Mutating a minibinder against a bacterial DUF4288 protein

A tyrosine near the C terminus of the target, a bacterial DUF4288 domain-containing protein, lies where a strand and a helix of the 63-residue starting minibinder meet. All structures here are modelled, and every gain, loss or tie is a computational estimate rather than a measurement.

Target: MWMCAHLIFYYKCAEQDSILVHENVHLIEADSAEDANRKALELGREGEILNEDGTLTIDDKPAQYLFAGVRKIITVVPAPGKGDADLTSGMEVTYSQFEVDDEEALRRLADGEGVDVFYEAE

Starting binder: MRVRHHLLSVADIDEENFEEAAAEQFALLMEQGNAEYLGDNVFVFRNRDGIEIYLQIIEIFKQ

A model of the two together, with the target as the first chain:
């Protein structure tokens, strides 16, 4: 069966006023929700950028891109007769970018709890 | 303009009105233009490369 897993990643660098977050949505082929969660955790761990050479920067400061957890898993099916995209396990479906105020808000987000998020709109 | 969006707890799913509950799970994505609801629990999502992916939502889990 197909699942969408919502993976929470964040940037970590010195002297942050808030935490920049990506919610990355990946398609996973799995036998159960438990199997999907295990595969999602593997994807999240593998997606980290530890930035040992310092080339990733936020506001001219070296930053890491770290995995905070799987926020939710949603069972899906391909909609019939739409688009040409081949579906593969692990592919990105979509993403969201926003900020949270602090590490407690990040924990709440990654744990699927209610939380305020912030983003810049035109 | 800095916009505040409150994400609901995933555990607060109203199974009696699944269509509204499913749409709420993607409300932030739709607000940011990365998803659109097409009816019958079908959504189109846009990835970073602009590729559109059409999915129908069946069930929501947190675990």
């Amino acid at each position: 069966m197909w699942m969408c897993a919502h993976l929470i990643f964040y940037y970590k660098c010195a002297e942050q006023d808030s935490i920049l977050v990506h919610e990355n949505v990946h398609l996973i082929e799995a036998d159960s929700a438990e199997d999907a969660n295990r595969k999602a955790l593997e994807l999240g761990r593998e997606g980290e950028i530890l930035n040992e050479d310092g080339t990733l920067t936020i506001d001219d400061k070296p930053a890491q891109y770290l995995f905070a957890g799987v926020r939710k898993i949603i069972t899906v099916v391909p909609a019939p007769g739409k688009g040409d995209a081949d579906l593969t396990s692990g592919m990105e479906v979509t993403y969201s970018q926003f900020e949270v105020d602090d590490e407690e808000a990040l924990r709440r987000l990654a744990d699927g709890e209610g939380v305020d998020v912030f983003y810049e709109a035109e | 303009m800095r916009v505040r969006h409150h994400l609901l707890s995933v555990a607060d799913i109203d199974e009696e009105n699944f269509e509204e509950a499913a749409a709420e799970q993607f409300a932030l994505l739709m607000e940011q233009g990365n998803a659109e609801y097409l009816g019958d629990n079908v959504f189109v999502f846009r990835n970073r490369d602009g590729i559109e992916i059409y999915l129908q939502i069946i069930e929501i889990f947190k675990q």

That tyrosine is Tyr119. The binder's first strand pairs with target residues 115 to 121, its fourth strand runs along target residues 73 to 79, and its third meets target residues 92 to 94. Mutations are always in the binder, and the partners they contact belong to the target. Each candidate is compared with the baseline, the best design so far.

Binding of this binder to the target, given Leu7Val + Asn47Lys + Glu59Ala + Lys62Tyr, is predicted to drop. In the first strand, the shorter Val7 keeps its backbone pairing but no longer packs against target Val115. In the third, Lys47 loses the backbone hydrogen bond to Val93, and neighbouring binder Arg48 loses bonds to His22 and Glu92. Either region could be responsible.

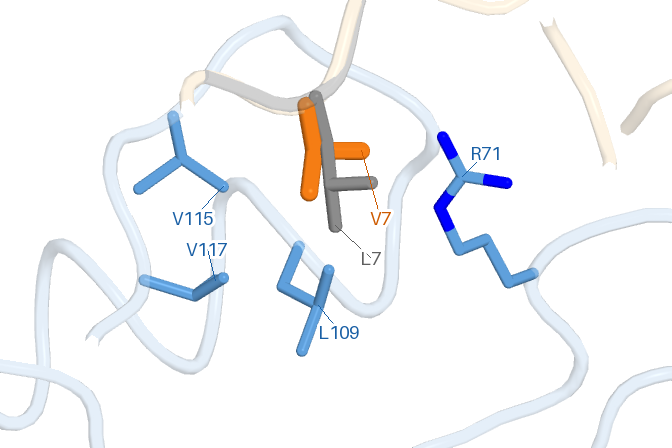
Leu7Val near target Leu109, Val115 and Val117, with the old side chain gray, the new one orange and target residues blue. Throughout, dashed lines are the polar contacts of just the one model drawn; the text goes by what most predictions agree on, which may be fewer bonds.

Predicted binding after Glu31Pro + Gln63Met is weaker. Pro31 cannot keep the glutamate's hydrogen bond to target Tyr119 and may distort the helix, since binder Gln32 also lets go of Ser96 and Tyr119. New packing by terminal Met63 against Asn37 and Ile73 apparently fails to compensate.

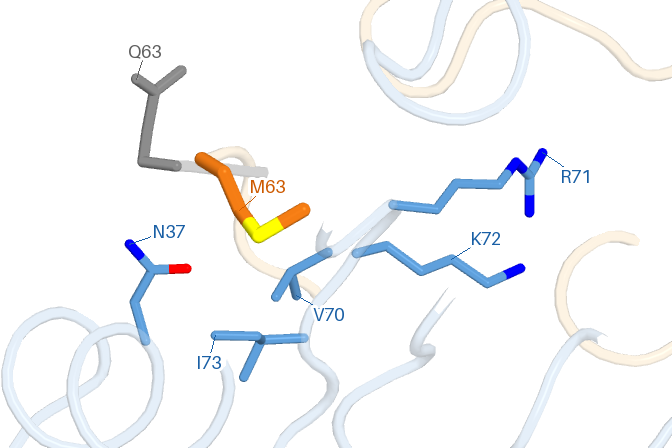
Gln63Met near target Asn37 and Ile73.

Basically, Met1Ser + Arg4Lys + His6Arg + Glu59Arg pushes predicted binding upward. The first strand's salt bridge to target Asp116 moves from position 4 to Arg6, which also packs against that aspartate, despite the like charge of target Arg108 nearby. Ser1 and Arg59 keep their backbone pairing. The relocated bridge is a plausible cause, though no mutation is isolated. All four enter the baseline.

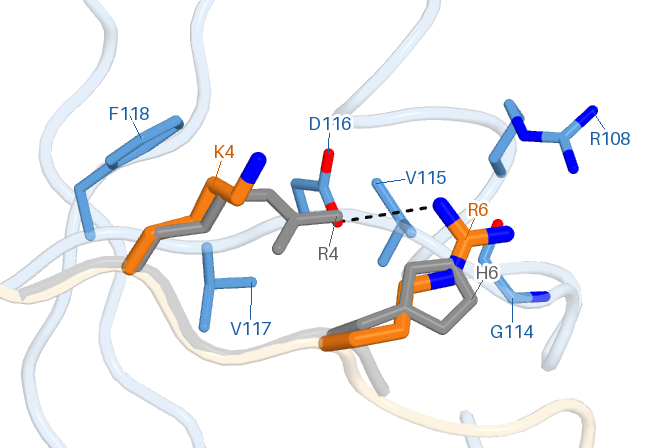
His6Arg and Arg4Lys near target Arg108, Asp116 and Phe118.

Binding, given His5Gly + Ser9Leu, is expected to fall. Gly5 still pairs with target Val117, and Leu9 rests on Glu113 as the serine does. Glycine favors strands poorly and may loosen this one, which would fit binder Leu7 losing its packing against Val115.

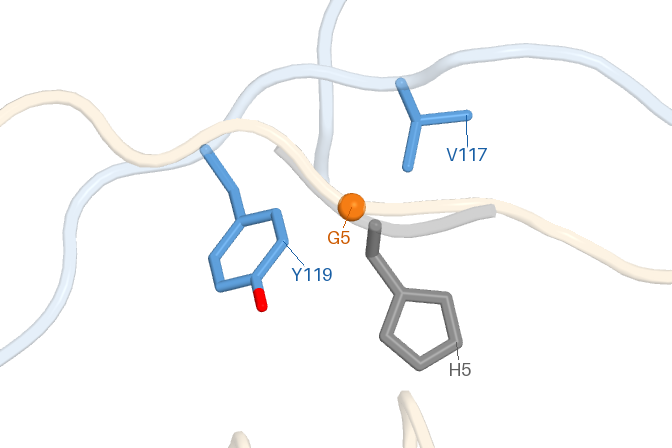
His5Gly near target Val117 and Tyr119.

Modelled binding after His5Ile + Arg6Ser is weaker. Ile5 adds contact with target Tyr119, but Ser6 offers Asp116 only a hydrogen bond, giving up the salt bridge and the packing along residues 114 to 116. Losing the long, charged side chain probably costs more than the isoleucine returns.

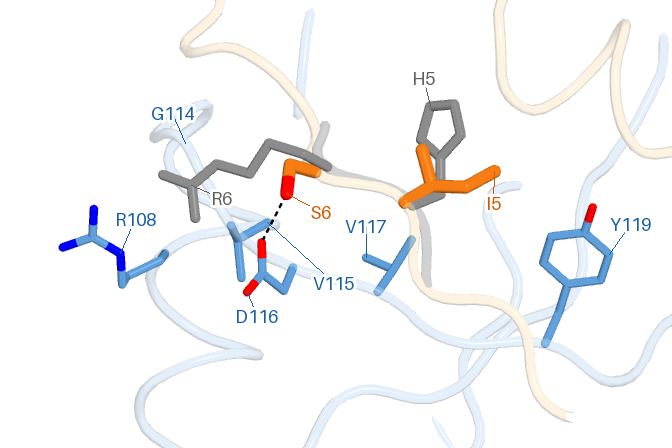
Arg6Ser and His5Ile near target Asp116, Val117 and Tyr119.

Basically, Arg6Gly + Phe26Tyr + Arg48Gln + Ile60Met pushes computed binding downward. Gly6 hardly reaches the target. Loop residue Gln48 retains a hydrogen bond to Glu92 but lacks the arginine's salt bridge and its bonds to His22 and Asn24. These losses seem to outweigh a new bond from Tyr26 to target His6 and added packing of Met60 against Lys72.

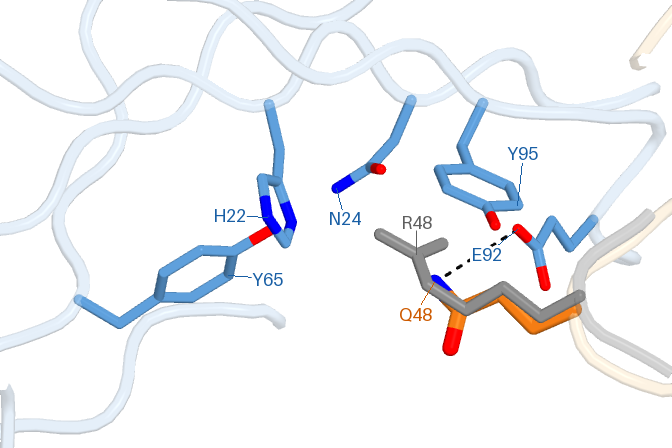
Arg48Gln near target His22, Asn24, Glu92 and Tyr95.

Binding, given Leu8Asn + Phe45Trp + Arg48Asp + Phe61Leu, is predicted to drop sharply. Asp48 loses the arginine's whole polar network and only grazes target Tyr95, as might be expected of an acid placed near Glu92. Trp45 also loses contact with Val93. Asn8 remains peripheral and Leu61 keeps the phenylalanine's partners, so the charge reversal is the leading suspect.

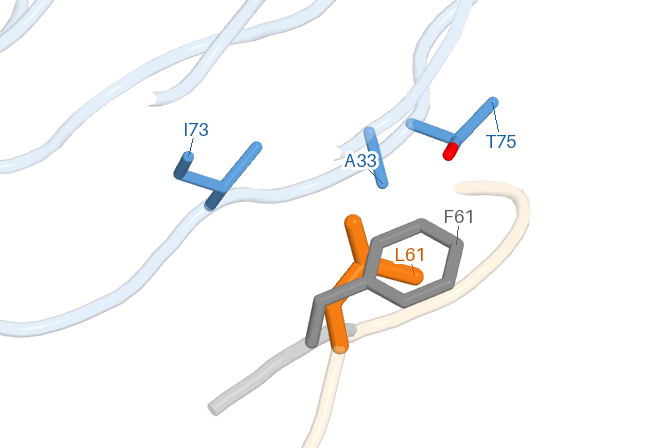
Phe61Leu near target Ala33, Ile73 and Thr75.

Predicted binding after His5Trp + Asn34Ile is weaker. Trp5 adds packing against target Val117 and Tyr119. In the loop after the helix, however, Ile34 trades hydrogen bonds to Thr94 and Tyr95 for nonpolar contact, and binder Asn47 loses its pairing with Val93. This patch appears to need a polar partner.

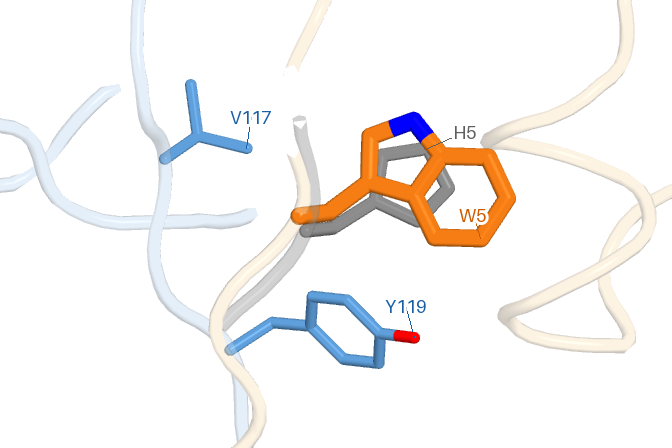
His5Trp near target Val117 and Tyr119.

Basically, Lys4Arg + His5Tyr pushes modelled binding downward. Arg4 regains its salt bridge to target Asp116, and Tyr5 packs against Val117 and Tyr119. With only gains visible, the contacts do not explain the result.

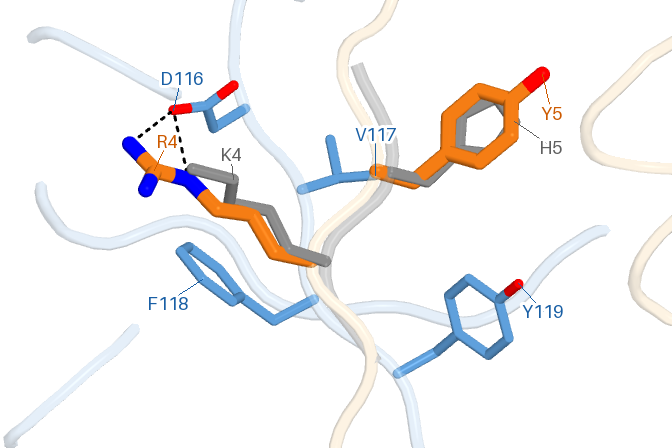
His5Tyr and Lys4Arg near target Asp116, Val117, Phe118 and Tyr119.

Binding, given Val3Ala + Phe45Ile + Tyr54Lys + Ile60Lys, is computed to drop. Ala3 and Ile45 keep their partners, but the fourth strand loses packing at both ends: Lys54 leaves target Lys82, possibly through charge repulsion, and Lys60 leaves hydrophobic Ile74. Binder Asn34 also loses its hydrogen bonds.

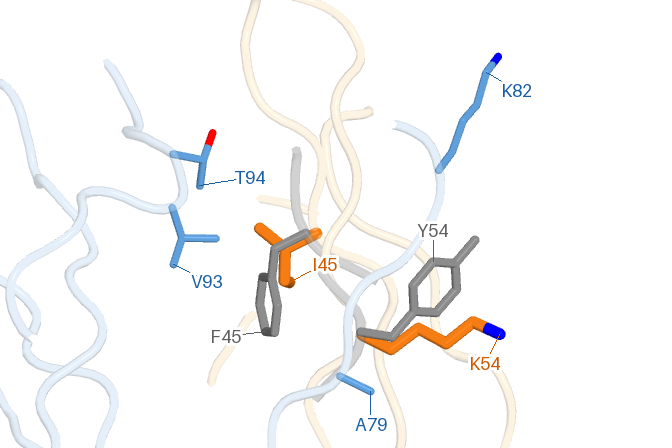
Tyr54Lys and Phe45Ile near target Ala79, Lys82, Val93 and Thr94.

Expected binding after Glu31Trp + Tyr54Gln is much weaker. Trp31 replaces the hydrogen bond to target Tyr119 with packing along residues 119 to 121, while Gln54 exchanges ring packing on Lys82 for bonds to the backbone of Pro80 and Lys82. Binder Gln25, Gln32 and Ile58 each lose a contact, hinting that the bulky tryptophan shifts the fit, though the size of the decline is hard to explain.

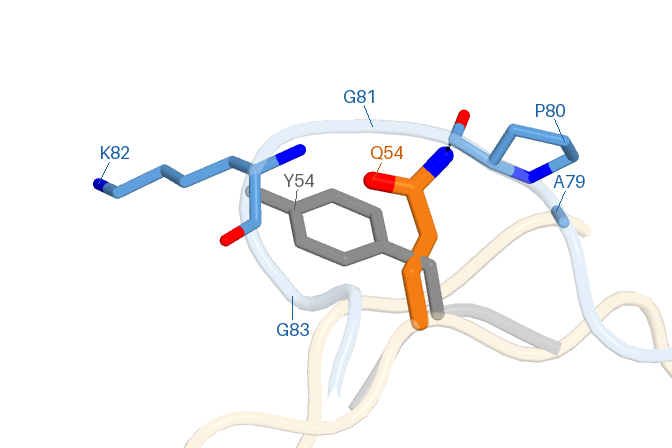
Tyr54Gln near target Ala79, Pro80 and Lys82.

Basically, Glu31Ile + Phe45Lys + Leu55Pro + Arg59Glu pushes predicted binding far downward. Pro55 loses contact with target Val76, Glu59 swaps its pairing with Thr75 for contacts with target His6 and Ile74, and binder Phe26 leaves those same two residues. Ile31 and Lys45 still touch their old partners. Since Glu59 pairs normally in the starting design, proline disrupting the fourth strand is the likelier cause.

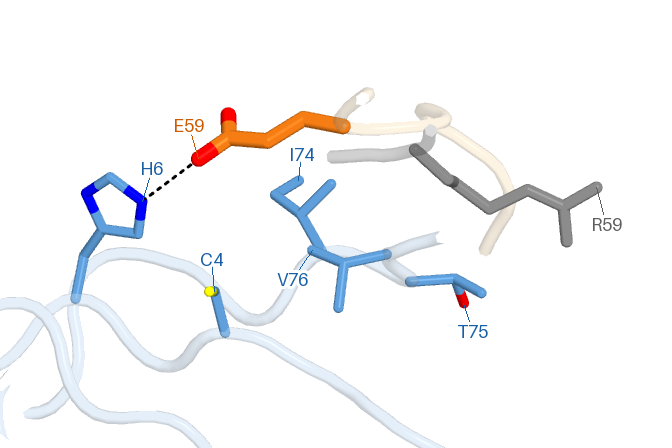
Arg59Glu near target His6, Ile74 and Thr75, with the old binder laid onto the new pose.

Binding, given Arg2Trp + Leu7Ile + Gln32Thr + Gln56Phe, is predicted to decline. Trp2 forfeits salt bridges to target Glu99 and Asp101, and the short Thr32 loses hydrogen bonds to Ser96 and Gln97. Ile7 newly reaches Leu109 and Phe56 reaches Ala79, but this packing seems a poor substitute for the polar links.

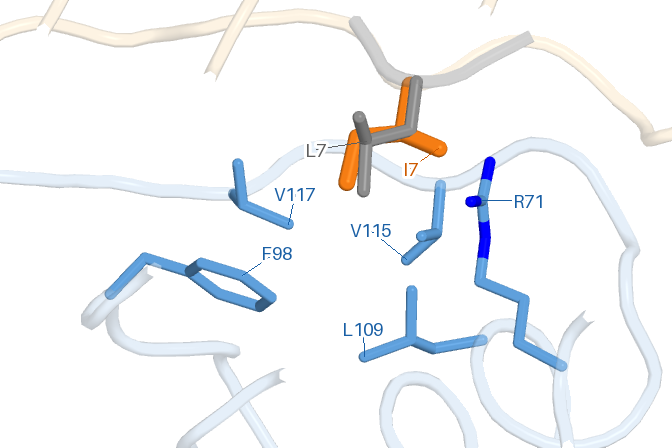
Leu7Ile near target Phe98, Leu109, Val115 and Val117.

Computed binding after Ser1Asn + Phe26Tyr + Val42Met + Gln63Glu is weaker. Asn1 gains a hydrogen bond with target Glu120, Tyr26 gains one with target His6, and Met42 packs against Ala79. Glu63 has no lasting contact and binder Gln56 loses its packing on Val77, modest changes that leave the cause unclear.

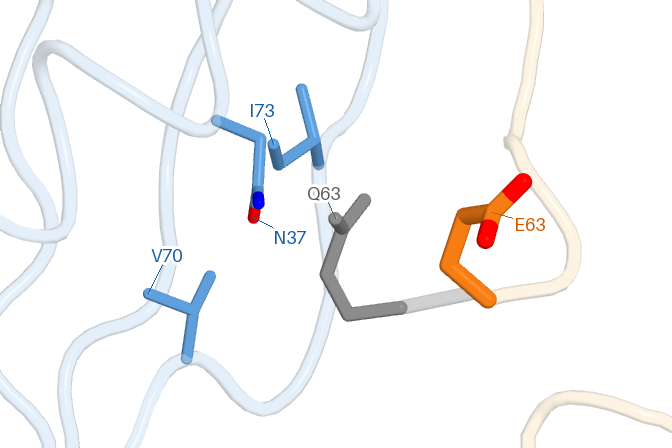
Gln63Glu near target Asn37, Val70 and Ile73.

Basically, Lys4Ala + Glu31Lys + Asn34Thr + Lys62Met leaves predicted binding about level. Ala4 gives up packing on target Asp116, and Lys31 loses the bond to Tyr119. Thr34 preserves the asparagine's hydrogen bonds and adds another to Thr94, while Met62 stays clear of the target. Either the changes cancel or each matters little, and the baseline stands.

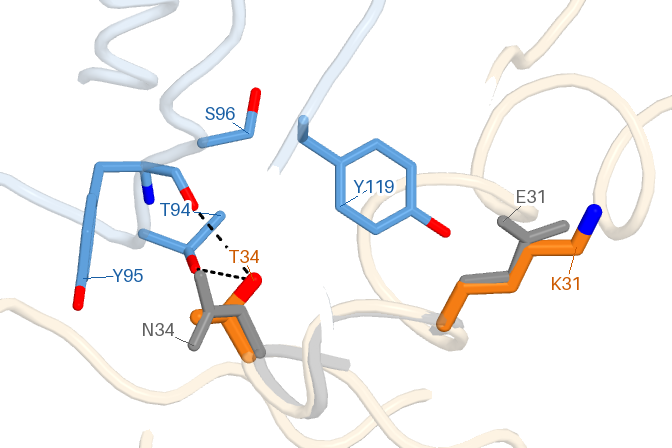
Asn34Thr and Glu31Lys near target Thr94, Tyr95 and Tyr119.

Binding, given Val3Lys + Leu8Pro, is predicted to rise. Lys3 keeps its pairing with target Tyr119, and its longer side chain extends the packing to Ala121. Pro8, like the leucine, only brushes the target, but may stiffen the loop after the first strand. Their shares cannot be separated, and both are kept.

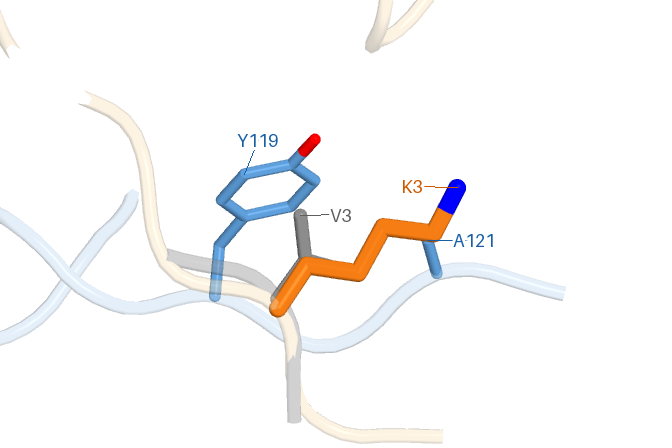
Val3Lys near target Tyr119 and Ala121.

The best design overall is therefore the start with Met1Ser + Val3Lys + Arg4Lys + His6Arg + Leu8Pro + Glu59Arg. Its predicted binding is far better than the start's, and its interface is modelled with confidence.

Final binder: SRKKHRLPSVADIDEENFEEAAAEQFALLMEQGNAEYLGDNVFVFRNRDGIEIYLQIIRIFKQ

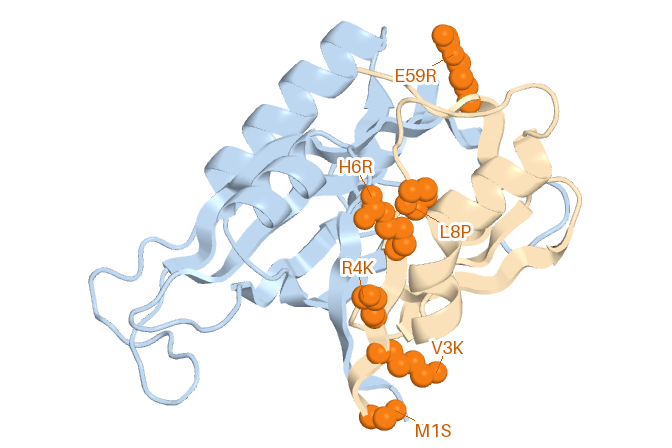
The whole final complex, with the target pale blue, the binder pale orange and side chains that differ from the start as orange spheres.

For this target, the predictions favor intact backbone pairing along the binder's first and fourth strands, supported by hydrophobic side chains: Leu7 against target Val115 and Val117, Phe26 and Ile60 against Ile74, Phe45 against Val93, and Leu55 against Val76, with Tyr54 lying on Lys82. They favor arginines at binder positions 2, 6 and 48, facing target Glu99, Asp116 and Glu92, and hydrogen-bonding side chains such as Gln32 and Asn34 or Thr34 beside target residues 94 to 97. Lys3 beside target Tyr119 and Pro8 in the loop are favored as a pair.

Although mutations are only seen in combination, the predictions argue against proline within the helix or fourth strand, an acid at binder position 48, a tiny side chain at 6, and replacing His5 or Tyr54. Extra hydrophobic contact does not appear to repay the loss of a salt bridge or strand pairing.